Scientist: The target is a phosphotyrosine protein phosphatase I domain-containing protein from Candidatus Uhrbacteria bacterium: MGMKILTMCAFGKNRSRYLAEYLEKKGYDTDFAGVCQDHDEVQEKIDVADVIIAVHPDIKEQLQLWYDVKQKMIIGLNVEDRPEVVLPEGKTLDGEAWGDFQEKEVYPKLIKDIEERLK

The starting binder is a nanobody: QVQLQESGGGSVQAGGSLKLSCAASGRGFRINPMGWFRQAPGQDREFVATIGKRGSTRYADSVKGRFTISRDNAKNTGYLQMNSLKPEDTAVYYCAALVIIPTPSGRSEDYWGQGTQVTVSS

Here is the predicted structure of the unmutated complex.
Amino acid sequence: MGMKILTMCAFGKNRSRYLAEYLEKKGYDTDFAGVCQDHDEVQEKIDVADVIIAVHPDIKEQLQLWYDVKQKMIIGLNVEDRPEVVLPEGKTLDGEAWGDFQEKEVYPKLIKDIEERLK
Amino acid sequence: QVQLQESGGGSVQAGGSLKLSCAASGRGFRINPMGWFRQAPGQDREFVATIGKRGSTRYADSVKGRFTISRDNAKNTGYLQMNSLKPEDTAVYYCAALVIIPTPSGRSEDYWGQGTQVTVSS
Repeated sequence: MGMKILTMCAFGKNRSRYLAEYLEKKGYDTDFAGVCQDHDEVQEKIDVADVIIAVHPDIKEQLQLWYDVKQKMIIGLNVEDRPEVVLPEGKTLDGEAWGDFQEKEVYPKLIKDIEERLK
Repeated sequence: QVQLQESGGGSVQAGGSLKLSCAASGRGFRINPMGWFRQAPGQDREFVATIGKRGSTRYADSVKGRFTISRDNAKNTGYLQMNSLKPEDTAVYYCAALVIIPTPSGRSEDYWGQGTQVTVSS
């Protein structure tokens, strides 16, 4: 029986889902969640996880602030997905442009960061 | 855009009780967990209790059995009933909430109240 990995982002829809699916294809037992999802449901996923991967330092801080993480290992990545933070000041994205930004800029960095941690 | 306002602090003798309230106001937000934290002079802010949107609770060991957190989602208000108070409970008590900000990328932020003083005399 392998280690259960929980990936965490803000809403459980993009970064954490993508990363969990990537790791599952590599043979890991994974789940995903967001710190802003239903608190009881997220806590249950935390309780059964052996390792938590937080995709951003802010997510790691919110996880430790709001949830009972006890002694679990928390791996912190540094992957920002907000266009207004990554792109030139004042620029925001919506619709398909936001989705393209996730696919082209965010997810590849997420994979790069996790692969460096798996070495 | 979101404001948290504590009330109910004050002075009480050891063994007494107080009930704190935390009202959230503003527009265009959702609150997930609410919580209470406290800070005594010269110390770091410490966790007291949290309550999830559907009512799950977690307490610091130092307050278990004495404090009860609750919330009224219709009023966006959280409460902390503090019983059997001790001088060690003296601190500024802060309400906090994890607030969801509706943007395409989705953001969450921790919002904090200004704090309310609780003083427990022996």

Numbering each chain sequentially, without an antibody scheme, where do they meet?

Colleague: The binder's CDR loops and framework gather around target Leu65 and Trp66, while CDR3 also reaches target Phe11, Cys36, Pro83 and Trp98. All structures and outcomes here are predictions, with no measurements behind them.

Scientist: Suppose the binder has arginine in place of Pro33, which lies in CDR1 against target His39 and Trp66. Is that an upgrade?

Colleague: Yes, a predicted upgrade, making this the current lead. Arginine touches the same pair, and small gains and losses elsewhere leave the reason unclear.

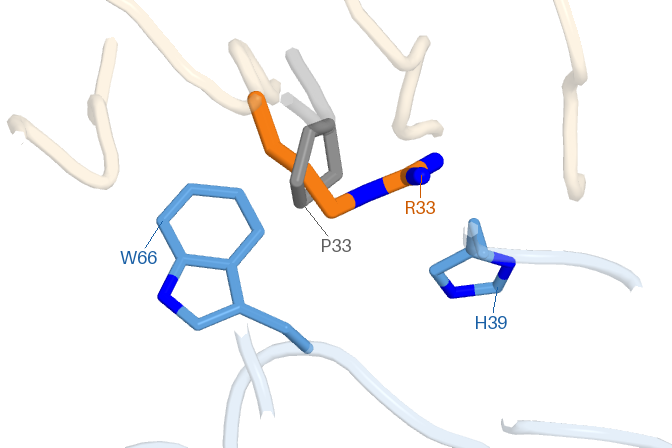
Arginine in place of Pro33 beside target His39 and Trp66, with the old side chain gray, the new orange and target residues blue. Here and below, any dashes link polar atoms that lie close in one sampled model; the text follows the consensus of the predictions, so the two can differ.

Scientist: In CDR3, Leu98 touches target Cys36, Gln62 and Trp66, and Ile100 touches target Phe11 and Cys36. How do tyrosine in place of Leu98 and phenylalanine in place of Ile100 affect recognition?

Colleague: Predicted recognition suffers greatly, and no reliable bound arrangement emerges. Perhaps the two rings are too bulky here.

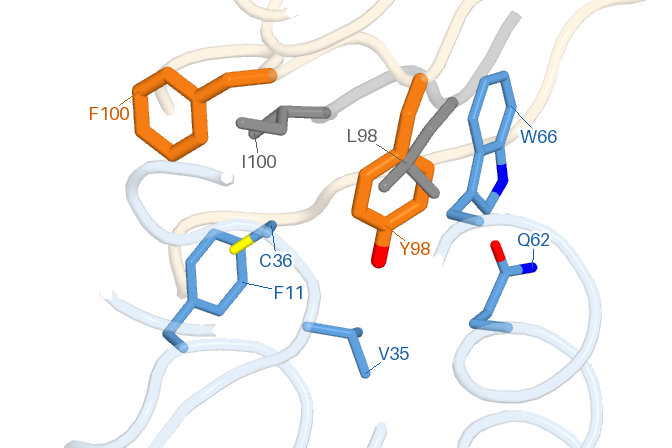
Tyrosine in place of Leu98 and phenylalanine in place of Ile100, with target Phe11, Cys36 and Trp66.

Scientist: CDR1's Asn32 hydrogen-bonds to the backbone of target Cys36. What happens to affinity with arginine in its place?

Colleague: Predicted affinity falls sharply. Arginine keeps that bond, so the local contacts don't explain the drop.

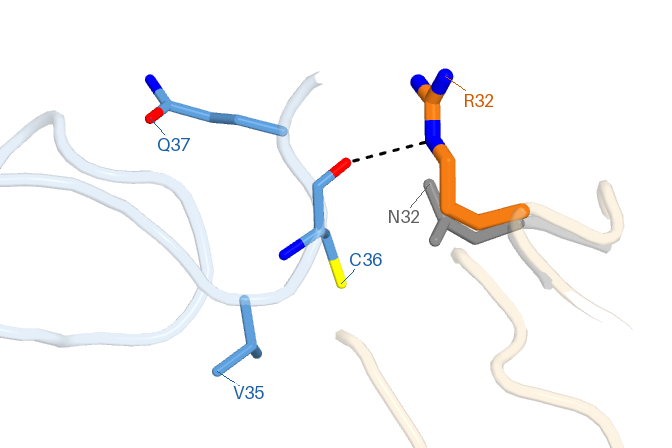
Arginine in place of Asn32, with target Val35, Cys36 and Gln37.

Scientist: How does a design with leucine in place of Met34 and valine in place of Gly35 fare? Both original CDR1 residues only graze target Trp66.

Colleague: It is predicted to fare far worse than the current lead, with no dependable placement. Valine may need room that glycine leaves free, though either change could be responsible.

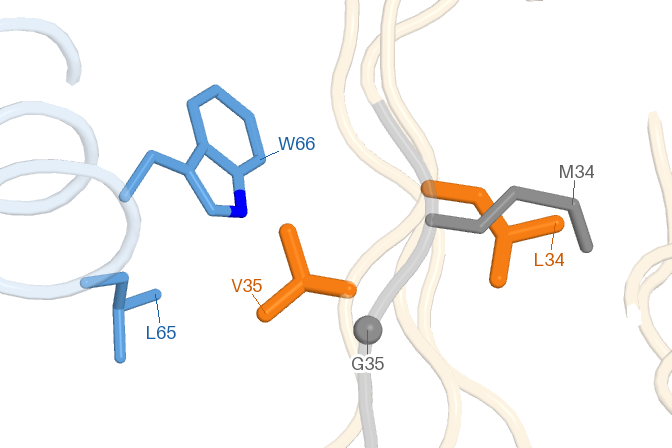
Leucine in place of Met34 and valine in place of Gly35, with target Leu65 and Trp66.

Scientist: In CDR3, Thr103 brushes target Glu84 and Ser108 hydrogen-bonds to target Gln62. Would tyrosine in place of Thr103 and phenylalanine in place of Ser108 strengthen the grip?

Colleague: No, the modelled grip weakens greatly. Tyrosine finds no stable partner. Phenylalanine lies against target Ala10, Phe11, Val35, Cys36, Ile59 and Gln62 but loses the hydrogen bonds, possibly a poor trade.

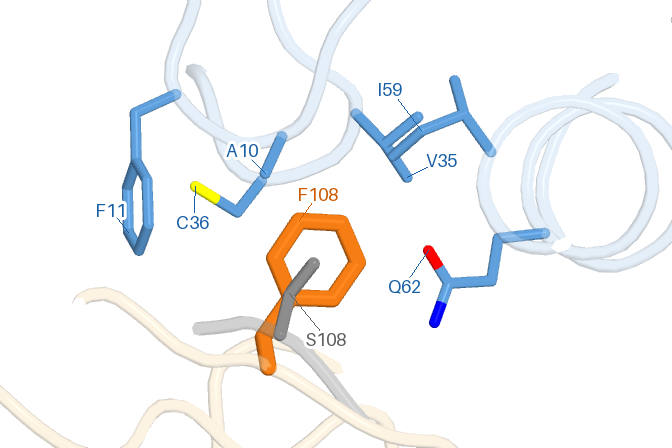
Phenylalanine in place of Ser108, with target Phe11, Ile59 and Gln62.

Scientist: Gly106 skims target Phe11 and Arg82, while Asp110 touches target Leu65 and hydrogen-bonds to target Trp66. Would proline in place of Gly106 and asparagine in place of Asp110 be an upgrade?

Colleague: Yes, a large predicted upgrade, and both carry forward. Proline rests on target Phe11, asparagine keeps aspartate's contacts, and binder Pro104 and Ser105 engage target Glu84. Proline may stiffen CDR3, and a neutral amide may be easier to bury than a charge, but their contributions can't be separated.

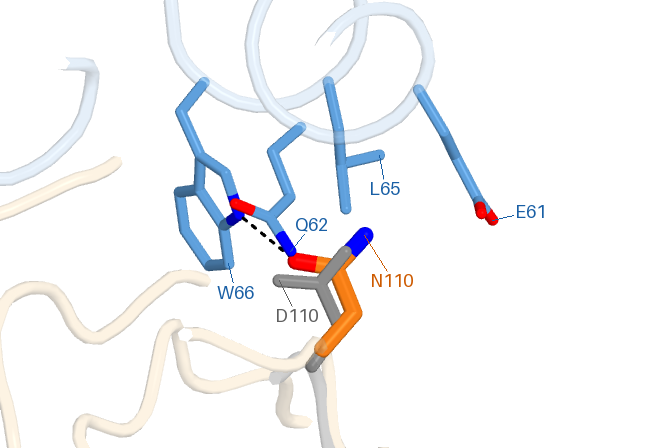
Asparagine in place of Asp110, with target Glu61, Gln62, Leu65 and Trp66.

Scientist: CDR2's Arg58 hydrogen-bonds to the backbone of target Trp66, and Ser108 still bonds to target Gln62. How does recognition respond to proline in place of Arg58 and threonine in place of Ser108?

Colleague: Predicted recognition improves, and this becomes the current lead. Threonine keeps serine's bonds and adds contact with target Ala10, Phe11, Val35 and Cys36. Proline loses arginine's bond, but binder Ser56 now hydrogen-bonds to target Asp40, so CDR2 may sit better. Either change could account for the gain.

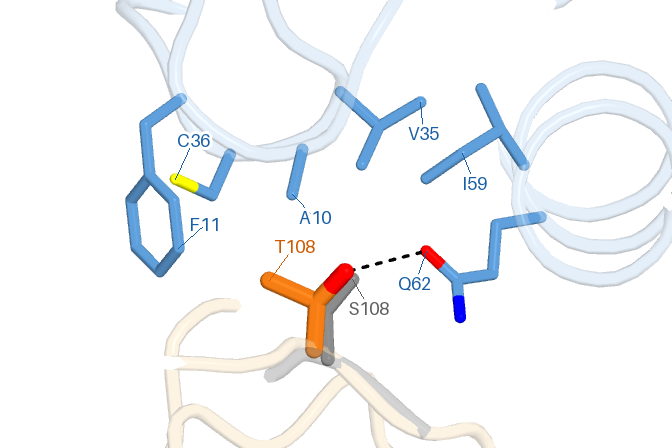
Threonine in place of Ser108, with target Ala10, Phe11, Val35, Cys36 and Gln62.

Scientist: Describe the effect on affinity of valine in place of Met34, which hardly reaches target Trp66.

Colleague: Predicted affinity holds steady, so methionine stays. Valine is equally peripheral, probably because this position faces the nanobody's core.

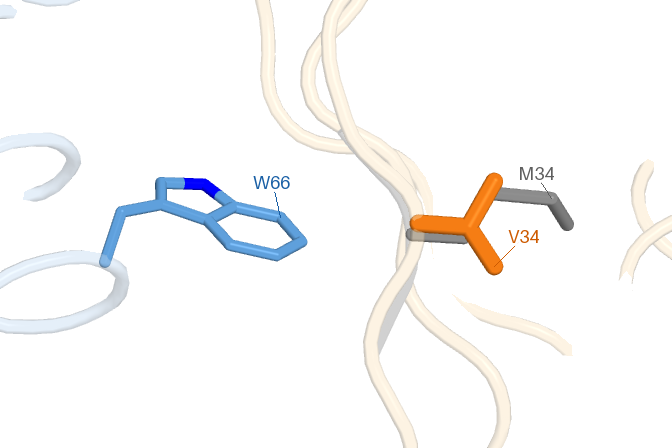
Valine in place of Met34, with target Trp66.

Scientist: Ser105 and Arg107 both touch target Arg82, and the serine hydrogen-bonds twice to target Glu84. How does isoleucine in place of Ser105 fare alongside aspartate in place of Arg107?

Colleague: Far worse, by prediction. Aspartate turns a like-charge pairing with target Arg82 into a salt bridge, and isoleucine reaches target Pro83 and Trp98. Both serine bonds vanish, however, which may outweigh those gains.

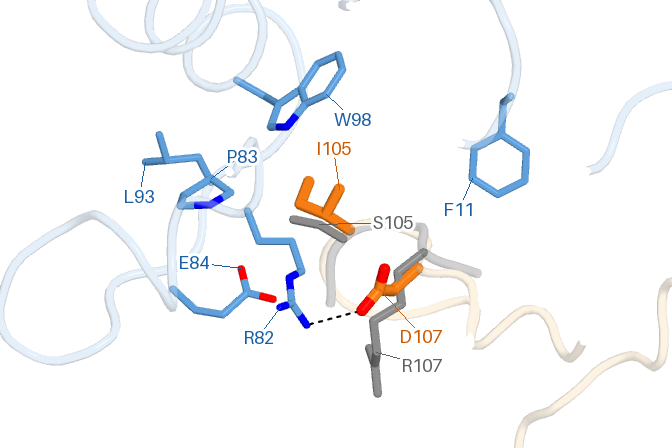
Isoleucine in place of Ser105 and aspartate in place of Arg107, with target Arg82, Glu84 and Trp98.

Scientist: Would glutamate in place of Pro104, which leans on target Glu84 and Thr92, tighten the grip?

Colleague: No, the predicted grip weakens. Glutamate only brushes target Thr92 and Leu93. Binder Arg107 gains a salt bridge to target Glu84, but binder Ser105 loses its bonds there, suggesting that proline positions its neighbour.

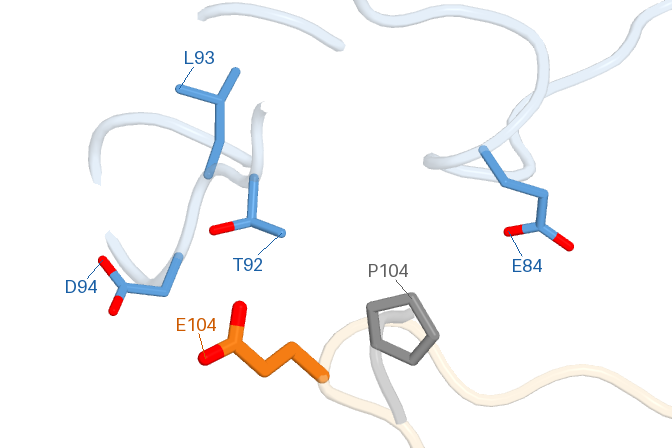
Glutamate in place of Pro104, with target Glu84, Thr92 and Leu93.

Scientist: Suppose threonine goes in place of Ser105, the partner of target Glu84, and tyrosine in place of Arg107, beside target Arg82. An upgrade?

Colleague: No, a predicted downgrade. Tyrosine still touches target Arg82. Threonine keeps one bond to target Glu84 but loses the backbone one, and binder Pro104 loses its packing, so the loop may have shifted.

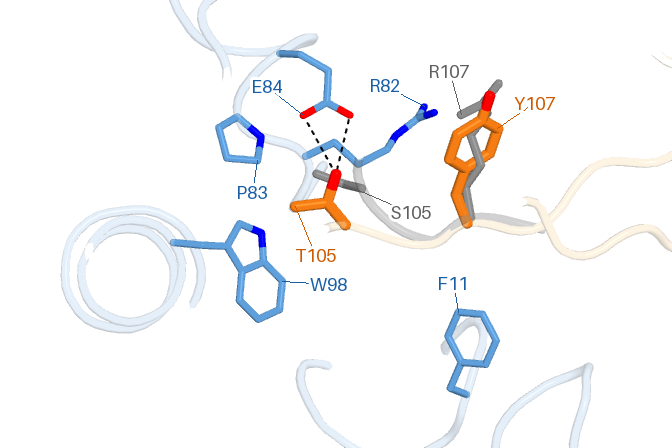
Threonine in place of Ser105 and tyrosine in place of Arg107, with target Arg82 and Glu84.

Scientist: Thr108 touches the patch around target Phe11 and bonds twice to target Gln62. What does alanine in its place do to recognition?

Colleague: Predicted recognition looks essentially the same, and threonine stays. Alanine retains only the backbone bond, which suggests threonine's side-chain contacts add little.

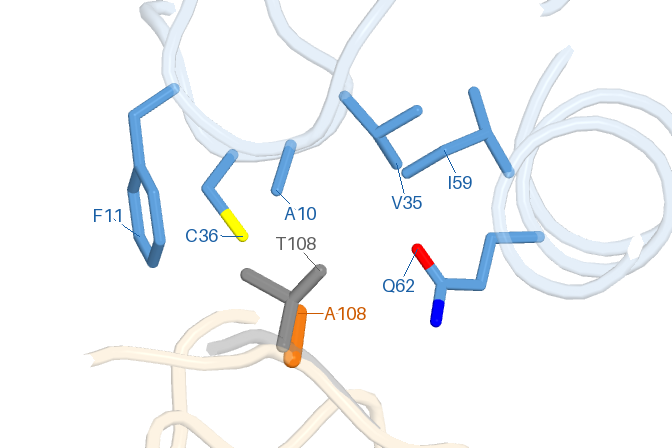
Alanine in place of Thr108, with target Phe11, Val35 and Gln62.

Scientist: Gly35 grazes target Trp66, and Ile100 meets target Phe11 and Cys36. How does affinity move with aspartate in place of Gly35 and valine in place of Ile100?

Colleague: Predicted affinity falls steeply. The shorter valine loses target Cys36, while aspartate meets target Trp66 and binder Thr50 loses its contact with that ring. Burying a charge there may be costly.

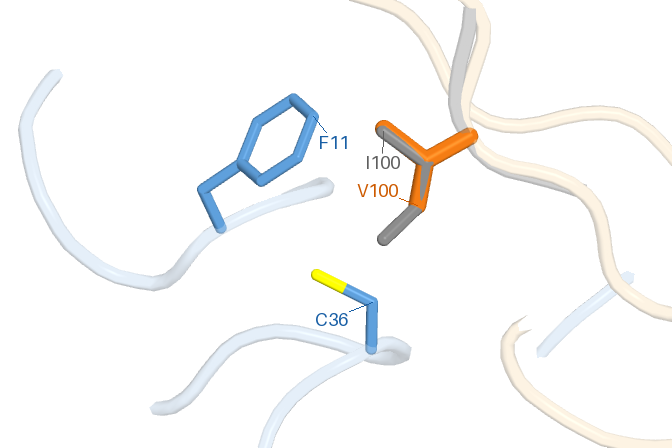
Valine in place of Ile100, with target Phe11 and Cys36.

Scientist: How does tyrosine in place of Ser105 fare with histidine in place of Asn110? The originals hydrogen-bond to target Glu84 and Trp66, respectively.

Colleague: The design is expected to fare much worse. Tyrosine bonds to the backbone of target Leu93 and histidine to target Glu61, apparently poor substitutes for the original bonds, which disappear.

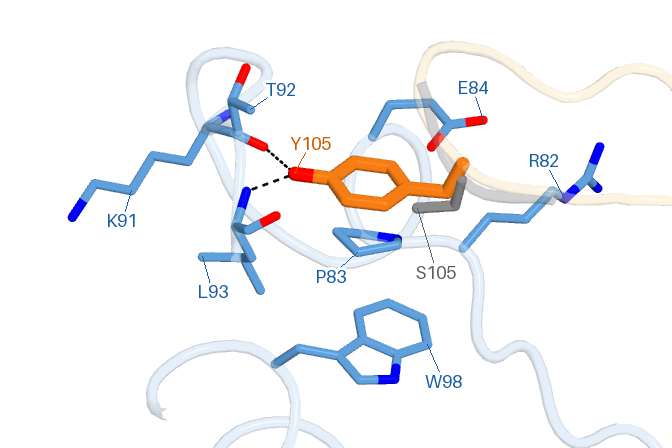
Tyrosine in place of Ser105, with target Glu84, Leu93 and Trp98.

Scientist: Would threonine in place of Gly35 and aspartate in place of Glu109 strengthen binding? The originals lightly touch target Trp66 and Gln62, respectively.

Colleague: No, computed binding weakens greatly. Threonine presses on target Trp66, again at binder Thr50's expense, and aspartate sits near target Asp58. Crowding and charge repulsion could both contribute.

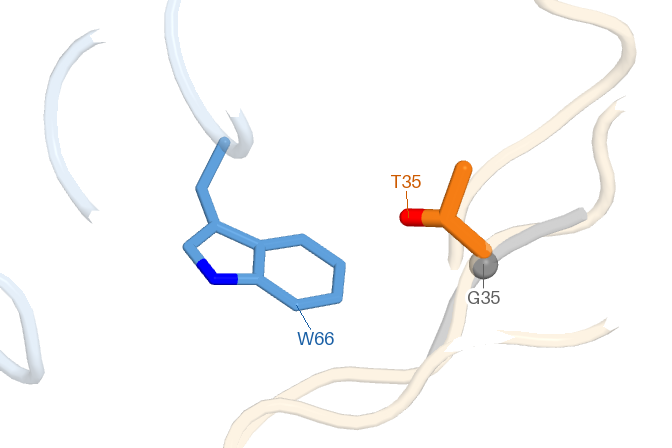
Threonine in place of Gly35, with target Trp66.

Scientist: Take valine in place of Gly35, at the edge of target Trp66, and phenylalanine in place of Thr108, which contacts target Gln62 and the Phe11 patch. Is that an upgrade?

Colleague: No, a large predicted downgrade, without a trustworthy bound structure. Both changes appear in earlier unfavorable pairs, hinting at limited room.

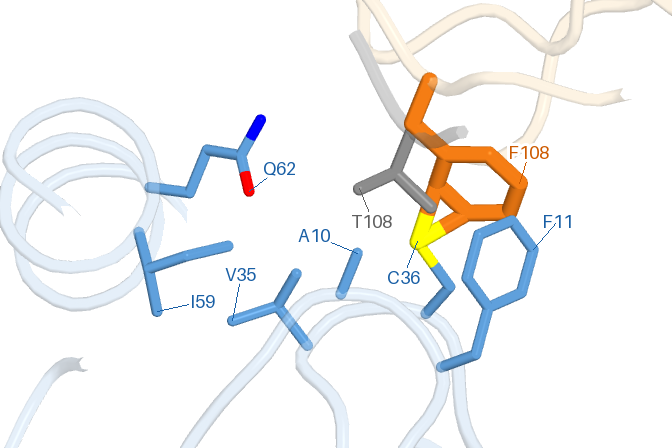
Phenylalanine in place of Thr108, with target Phe11, Cys36 and Gln62.

Scientist: How is recognition affected by tryptophan in place of Ser105, which touches target Arg82 and bonds to target Glu84?

Colleague: Predicted recognition suffers. The ring meets target Pro83, Leu93 and Trp98, but serine's bonds and binder Pro104's packing are lost. Hydrophobic contact seems not to compensate.

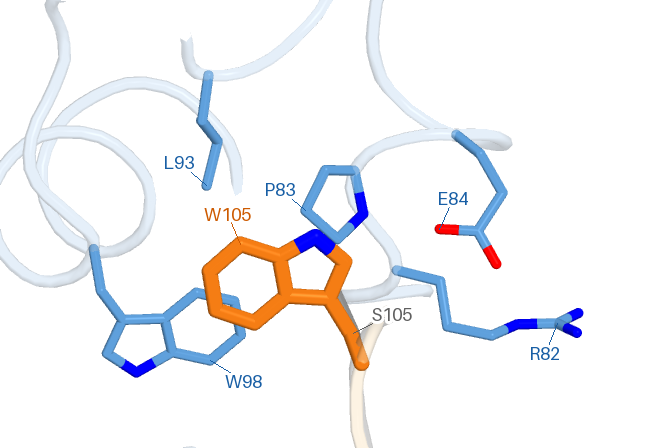
Tryptophan in place of Ser105, with target Pro83, Glu84, Leu93 and Trp98.

Scientist: Which design is best overall?

Colleague: The one carrying Arg33, Pro58, Pro106, Thr108 and Asn110, predicted to bind far better than the start: QVQLQESGGGSVQAGGSLKLSCAASGRGFRINRMGWFRQAPGQDREFVATIGKRGSTPYADSVKGRFTISRDNAKNTGYLQMNSLKPEDTAVYYCAALVIIPTPSPRTENYWGQGTQVTVSS

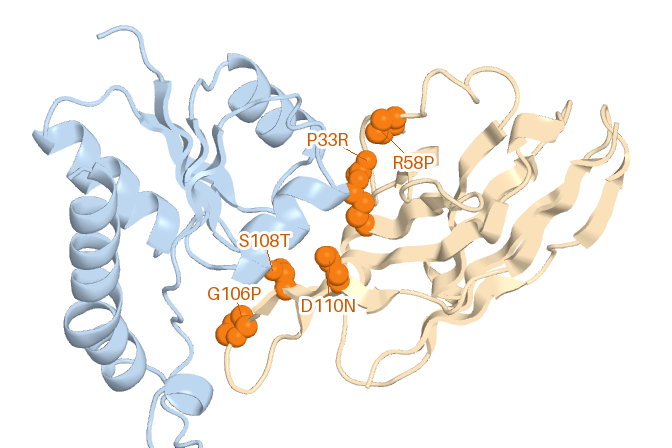
The final complex, with the target pale blue, the binder pale orange and side chains differing from the start as orange spheres.

Scientist: What does this target want from a binder?

Colleague: The predictions favor covering target Leu65 and Trp66 with binder Arg33, Phe37, Thr50, Ala96, Leu98 and Trp112, plus a neutral hydrogen-bonding partner in Asn110. Binder Asn32 and Ser56 supply polar bonds to target Cys36 and Asp40, while binder Ile100 and Pro106 offer nonpolar surfaces to target Phe11. They also favor binder Pro104 beside a small, polar Ser105 that bonds to target Glu84, and a small residue at binder position 108 whose backbone reaches target Gln62.

They disfavor arginine at binder position 32, glutamate at 104 and bulk at 105. On the evidence of paired changes only, they also argue against replacing binder Gly35 or putting aromatic rings at binder positions 98, 100 and 108.